A tryptophan on a loop, with a proline just before it, is the landmark of this site on the target, the putative Fe-S cluster assembly protein SufT from Gammaproteobacteria. The site runs from there across neighboring loops to strands bearing aromatic side chains.

Target sequence: MGGYSNTSEPIVFERDCAAVMVPQGQSVTLPAGQNGYITQALGGSFTVFVDGNLFRIDGADADAIGKEPPTELTLPEGAGDEDVEKLVWQQLRTCYDPEIPVNIVDLGLVYECKIEKVEDGTRKVAVSMTLTAPGCGMGDILVDDVRSKIEAVPTVSTADVELTFDPPWNHAMMSDVAKLETGML

Starting design, a two-helix minibinder of 65 residues: SERIRIEIDNIRLIMLHLNRTPDRVTRDLRRDHGDRLADPLDRFEQNHMRYMRRLEARVRALEAQ

Co-folded model of the target and the binder:
Amino acid sequence: MGGYSNTSEPIVFERDCAAVMVPQGQSVTLPAGQNGYITQALGGSFTVFVDGNLFRIDGADADAIGKEPPTELTLPEGAGDEDVEKLVWQQLRTCYDPEIPVNIVDLGLVYECKIEKVEDGTRKVAVSMTLTAPGCGMGDILVDDVRSKIEAVPTVSTADVELTFDPPWNHAMMSDVAKLETGML
Amino acid sequence: SERIRIEIDNIRLIMLHLNRTPDRVTRDLRRDHGDRLADPLDRFEQNHMRYMRRLEARVRALEAQ
Repeated sequence: MGGYSNTSEPIVFERDCAAVMVPQGQSVTLPAGQNGYITQALGGSFTVFVDGNLFRIDGADADAIGKEPPTELTLPEGAGDEDVEKLVWQQLRTCYDPEIPVNIVDLGLVYECKIEKVEDGTRKVAVSMTLTAPGCGMGDILVDDVRSKIEAVPTVSTADVELTFDPPWNHAMMSDVAKLETGML
Repeated sequence: SERIRIEIDNIRLIMLHLNRTPDRVTRDLRRDHGDRLADPLDRFEQNHMRYMRRLEARVRALEAQ
């Protein structure tokens, strides 16, 4: 069950809520009072079934469906560069591909992640990543998820996330665990 | 070209994984909420097949290059 809920929990939207139709990528607003069912919860985001369609609800809007938004990330006392880097990678592992439900690190979508301490004492993070297919309708949503999750790490001021298709992704870039989970071994 | 072949392979992999998701979603919702969701679940399956046909069409367009 790697990181998603085995549930059909009924919910009612408590306020108007931005959502994205899965897997098509169209943005909509679901109105207060709308009934639905949670079918998946991965990486802090939710997928809800509404009237024949699946919609992604961002974790920051979890209150709209009666759930708790993510709590603030913390660093241990005396934390250094290594601790920040570990937390950045932990956050990347909470980002999931909308079409192959495996985190982007295990899929091999993260080509590079560089952390630089800048003059004001904060950190700037640069991520180079790809998608499983160019022109994916959910690609911008994934990029935004990566950026916001890295920027949630204490001491990080900026996350610069760049998409590249050179080299193009291929399934050989997946970790062995991801290959087993997707039936590729 | 090699890039086009990789893109085709990737779309086929995406289609394989997307094809497994509707059965799980439908089973859970039908099990827990029964007949209340019959019409929405039928629409869900129709919408899914429509999306899969779009991906197939994209593969065919790439193969024609």

All structures here are predicted, and each change in binding is a model's assessment of them, not a measurement.

The first variant, I6V with L13Y, ranks worse than the start. On the binder's first helix, Val6 touches the target's Asn170 instead of Pro168. Tyr13 keeps leucine's contacts with target Ile100, Trp169 and Met184, reaches His171 and Met174, and hydrogen bonds to Thr182. Elsewhere, binder Asn47 loses its hydrogen bonds to target Gly52 and Asn53, which may outweigh the local gains.

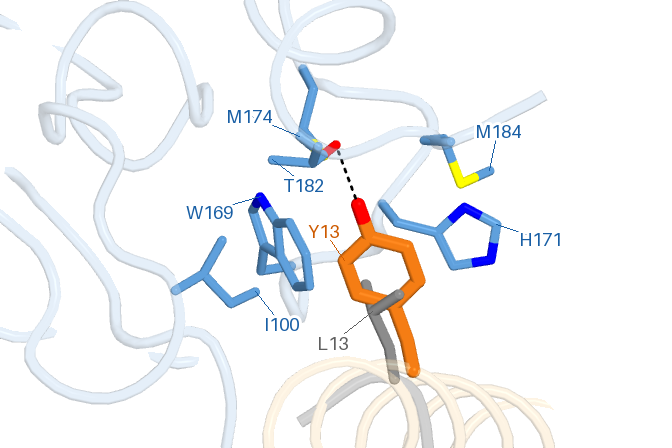
L13Y beside target Ile100, Trp169, Thr182 and Met184, with the old side chain gray, the new one orange and target residues blue. In every panel, a dashed line is a polar contact in that particular model; a bond that most other predictions lack is treated as absent in the text.

I6W with N10S is predicted to be harmful. Trp6 also trades target Pro168 for Asn170. Binder Asn10 lies against Trp169 and hydrogen bonds to the target backbone there and at Thr132. Serine keeps only the Thr132 bond and seems too short to bridge the loops.

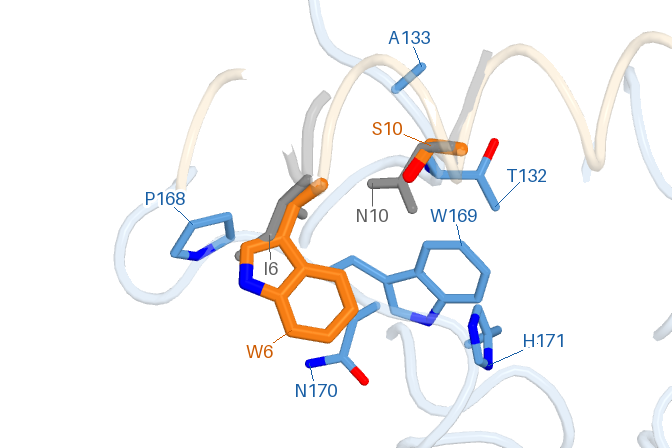
N10S and I6W near target Thr132, Pro168, Trp169 and Asn170.

R36V with P40A is predicted to be harmless, ranking about level with the start, which stays in place. On the second helix, position 36 only grazes target Tyr37 with either side chain, and alanine preserves proline's contacts with target Phe49 and Asp51.

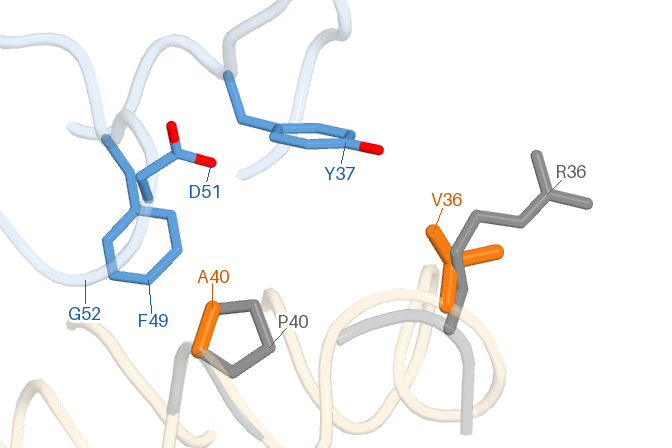
P40A and R36V with target Tyr37, Phe49 and Asp51.

H17F with L41F ranks better and becomes the best design so far. Binder His17 rests against target Ile100 and Thr182; phenylalanine keeps both and adds Met184, plausibly because a nonpolar ring suits this largely hydrophobic patch. Phe41 meets target Phe49 as leucine does, and binder Arg43 gains a hydrogen bond to the target's Asp51 backbone. Neither edit is tested alone, and both carry forward.

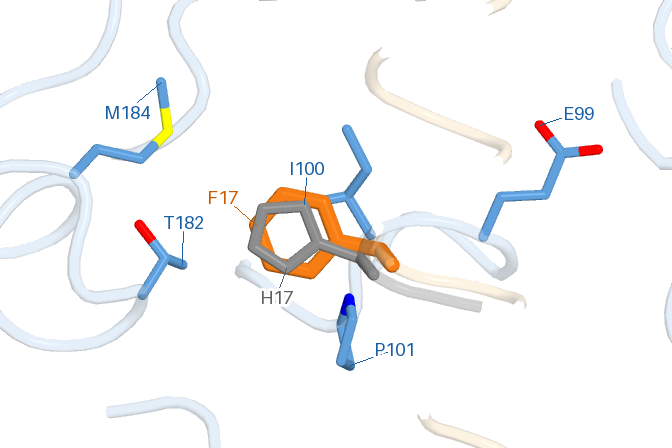
H17F among target Ile100, Thr182 and Met184.

H33L with N47S is computed to be unfavorable. Leu33 retains target Tyr37 but gives up histidine's contact with Pro10 and hydrogen bond to the Ser8 backbone. Ser47 bonds to target Gln24 in place of Gly52 and Asn53. Either loss of polar anchoring could explain the result.

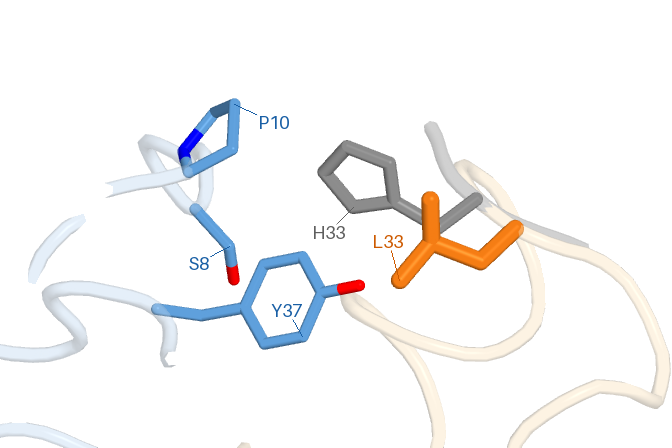
H33L beside target Ser8, Pro10 and Tyr37.

F17P with R58V ranks far worse than the best design so far. The edits remove the ring lying against target Ile100, Thr182 and Met184, and the arginine bonded to the Pro134 backbone. The model cannot place this variant reliably, so its contacts are unknown. Proline lacks a backbone NH and may also distort the first helix.

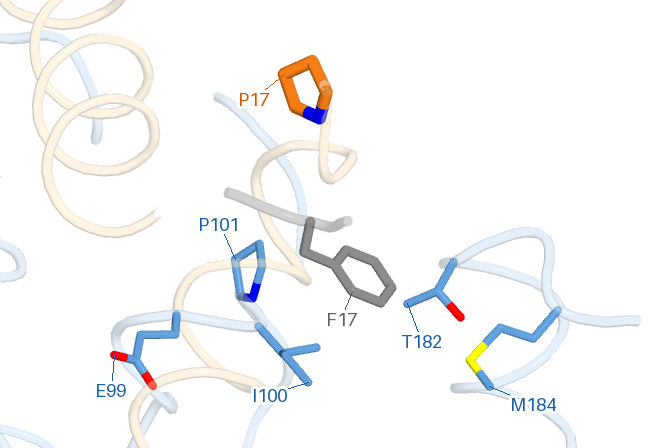
F17P laid onto the earlier design's pose, near target Ile100, Thr182 and Met184.

Together, I6L and L37Y are predicted to be harmful. Leu6 keeps target Pro168 and adds Asn170, while the binder's new Tyr37 keeps its contact with the target's Tyr37 and adds a hydrogen bond to it. These apparent gains do not explain the outcome.

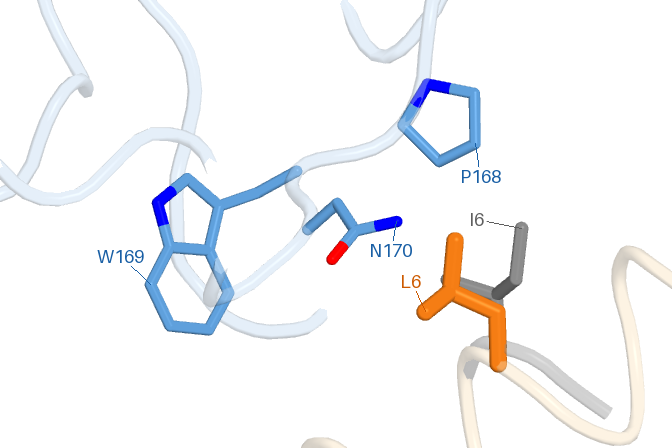
I6L alongside target Pro168, Trp169 and Asn170.

I14F with Y51G is computed to be strongly unfavorable, and no dependable placement emerges. Before the edits, binder Ile14 sits against target Glu99 and Thr132, while binder Tyr51 touches Pro23 and Gln24 and hydrogen bonds to Glu99. Phenylalanine may crowd the loops, and glycine both removes the tyrosine's interactions and tends to loosen a helix.

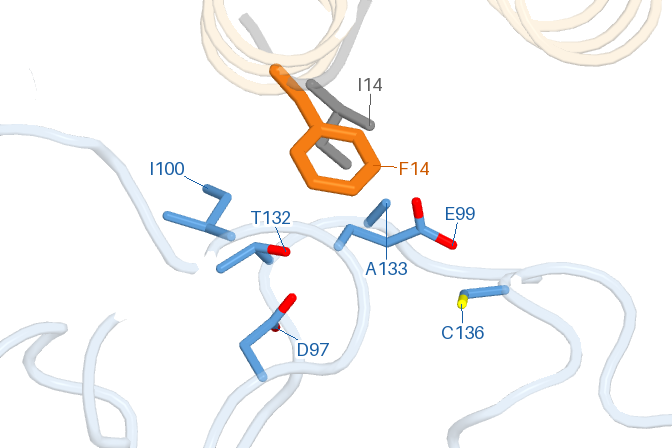
I14F among target Glu99, Ile100 and Thr132.

The variant carrying L18K and D28T ranks worse. Lys18 keeps leucine's contact with target Glu99, adding a salt bridge to it and a hydrogen bond to the Pro98 backbone. Thr28 settles against target Thr7 and Ser8, which aspartate only brushes. Binder Tyr51 loses target Gln24, and stripping water from lysine may be costly, but the contacts give no clear cause.

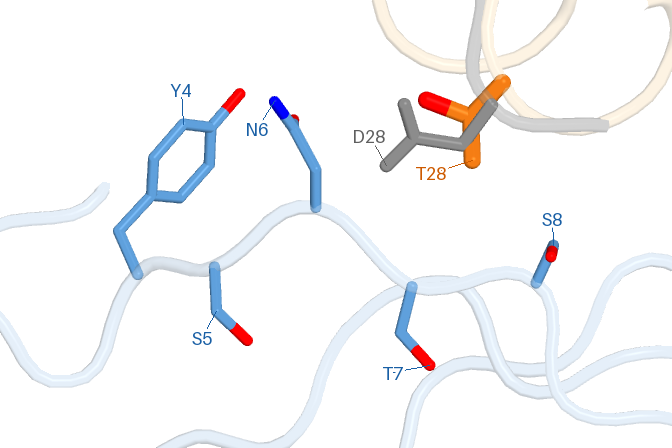
D28T next to target Asn6, Thr7 and Ser8.

I6F with V25F is computed to be unfavorable. Phe6 adds target Asn170 to the Pro168 contact, and Phe25 extends from Leu54 to Thr39 and Gln40. Binder Leu18, between them on the helix, loses target Glu99, so the larger rings may alter how the helix sits.

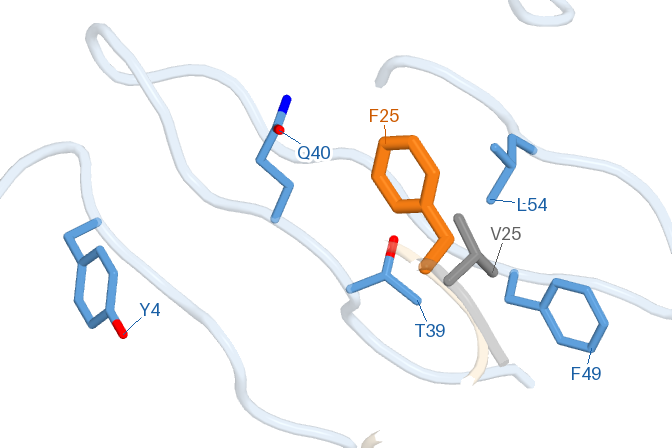
V25F with target Thr39, Gln40, Phe49 and Leu54.

R24V with P40S is predicted to be very harmful. Position 24 has no persistent target partner on either side of this edit, and Ser40 still touches target Phe49 and Asp51. Yet the binder shifts, and its Leu18, Val25 and Leu29 lose target Glu99, Leu54 and Ser8, respectively. Since alanine is tolerated at 40, loss of proline alone is an unlikely cause; serine's polarity or valine's weak helix preference may matter.

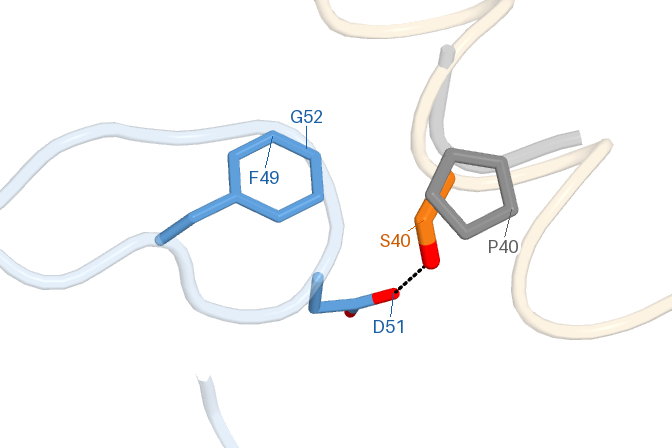
P40S near target Phe49, Asp51 and Gly52.

Combining N10S with F41Q gives a variant that ranks far worse. Ser10 still touches target Trp169 but makes neither of asparagine's bonds to the target backbone. Gln41 scarcely reaches target Phe49, which phenylalanine contacts. Weakening a hold on each helix at once may account for the size of the drop.

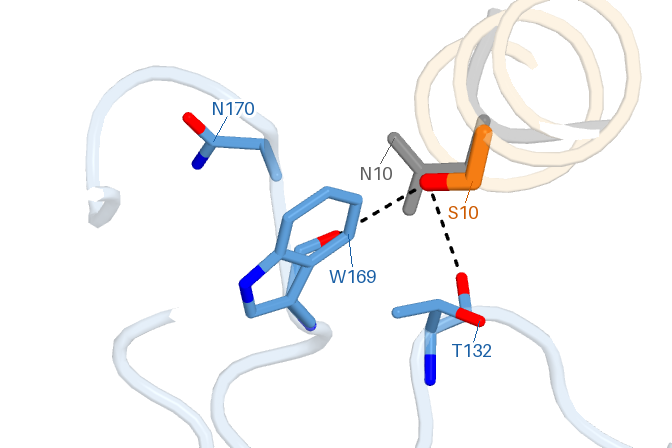
N10S beside target Thr132, Trp169 and Asn170.

L13E with R31Q is predicted to be harmful. Glu13 leaves the target's Ile100, Trp169 and Met184 for His171, and nearby binder Asn10 loses its bond to Thr132. Position 31 has no lasting contact either way, so the likelier cause is a charge placed at a hydrophobic patch.

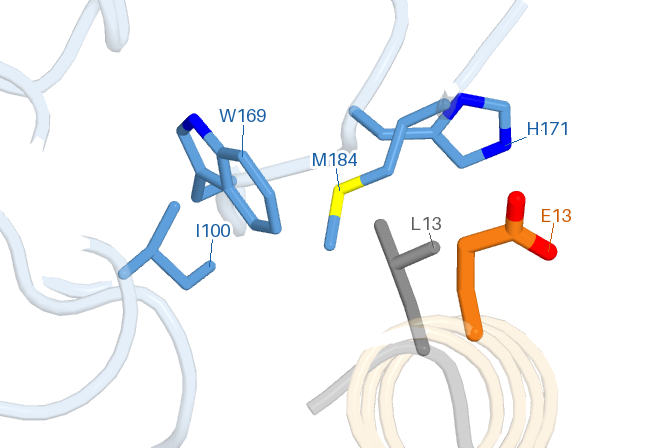
L13E among target Ile100, Trp169, His171 and Met184.

P22F with H33Y is computed to be favorable, and both edits join the best design so far. Neither residue at 22 consistently touches the target. Tyr33 keeps histidine's bond to the target's Ser8 backbone and contact with Tyr37, but loses Pro10. Elsewhere, binder Arg3 gains target Pro168, binder Leu18 gains Pro23, and binder Arg20 bonds to the Thr182 backbone, while binder Asp32 and Phe41 lose Ser8 and Phe49. The benefit may come from a small resettling of the first helix, attributable to neither edit alone.

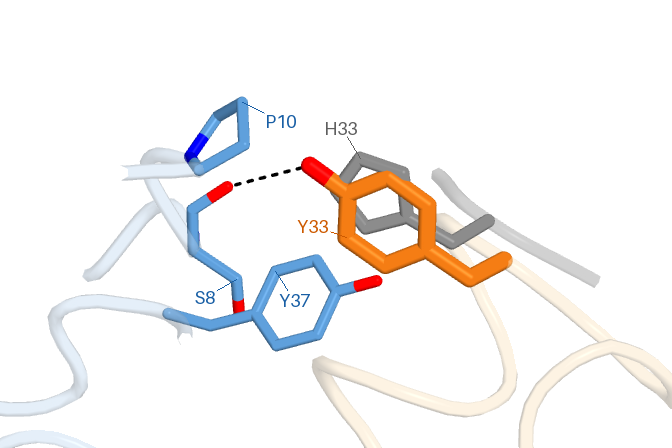
H33Y with target Ser8, Pro10 and Tyr37.

R43Y with F44I ranks far worse. Tyr43 touches target Gly52 but forfeits arginine's salt bridge and backbone hydrogen bond with Asp51. Ile44 keeps phenylalanine's partners, target Phe49, Gly52 and Leu54, and adds a bond between its backbone and that of Gly52, while binder Asn47 loses its own bond there. The lost charge pairing is a plausible cause, though the smaller side chain at 44 may contribute.

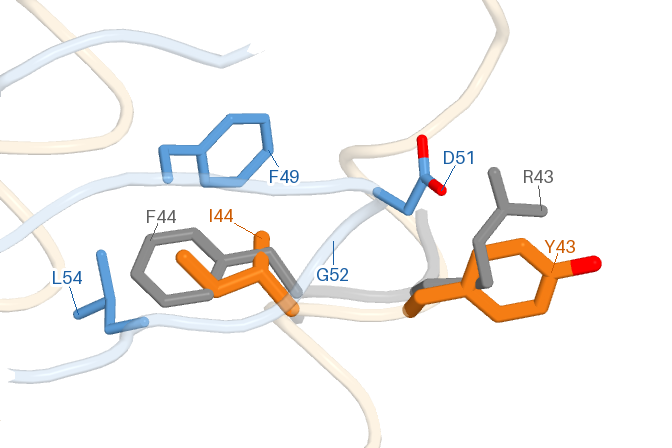
F44I and R43Y beside target Phe49, Asp51, Gly52 and Leu54.

L13F with L29K is computed to be unfavorable. Phe13 keeps leucine's partners and adds target His171 and Met174. Lys29 finds no stable contact where leucine rests on target Tyr37 and Phe49, and binder Tyr33 loses its bond to Ser8. That aromatic surface probably suits a nonpolar side chain better, although bulk at 13 may also carry a cost.

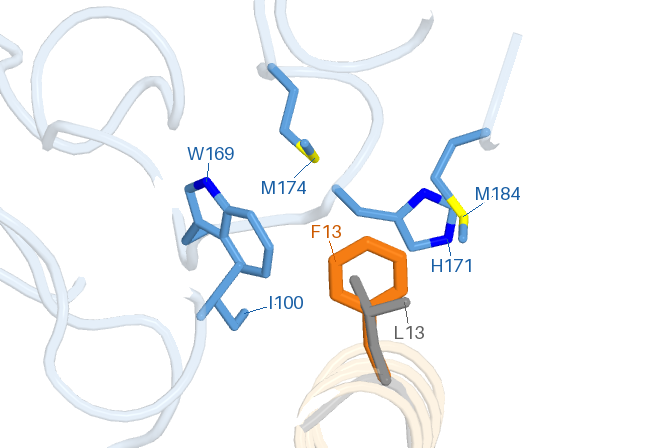
L13F among target Ile100, Trp169, His171, Met174 and Met184.

The best design overall carries H17F, P22F, H33Y and L41F. It ranks far better than the start, and its interface is predicted with confidence.

Final sequence: SERIRIEIDNIRLIMLFLNRTFDRVTRDLRRDYGDRLADPFDRFEQNHMRYMRRLEARVRALEAQ

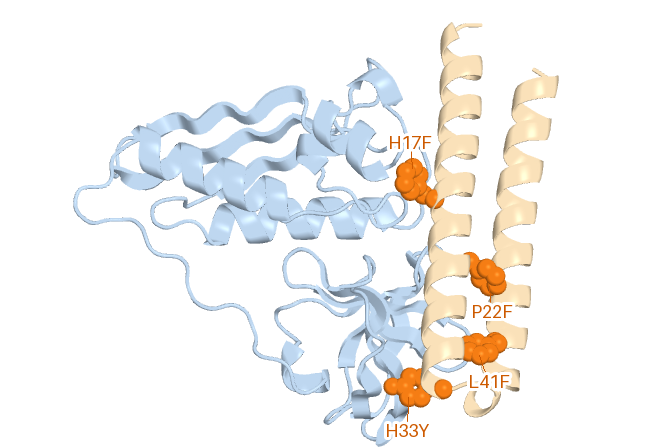
The final complex, with the target pale blue, the binder pale orange and side chains that differ from the start as orange spheres.

Along the binder's first helix, the predictions favor nonpolar side chains, Leu13 and Phe17, over the target patch formed by Ile100, Trp169 and Met184. Beside them they favor Asn10 bridging the target backbone at Thr132 and Trp169, with aliphatic Ile6, Ile14 and Leu18 against the surrounding loops. Over the target's Tyr37, Phe49 and Leu54, the preferred binder surface is hydrophobic, built from Val25, Leu29, Leu37 and Phe44, with a ring at 33 that can hydrogen bond to target Ser8. On the second helix, the favored polar links are binder Arg43 to target Asp51, Asn47 to Gly52 and Asn53, Tyr51 to Glu99, and Arg58 to the Pro134 backbone. Binder Phe22 and Phe41 belong to the best design without an evident role in its interface.

The predictions disfavor variants with glutamate at binder position 13, lysine at 18 or 29, serine at 10, 40 or 47, proline at 17 or glycine at 51, as well as those with aromatic rings at 6, 13, 14 or 25. Because the edits come in pairs, each preference is an inference. Overall, extra contacts often accompany a worse ranking, and the predictions favor adding hydrophobic coverage while keeping the existing hydrogen bonds and salt bridge intact.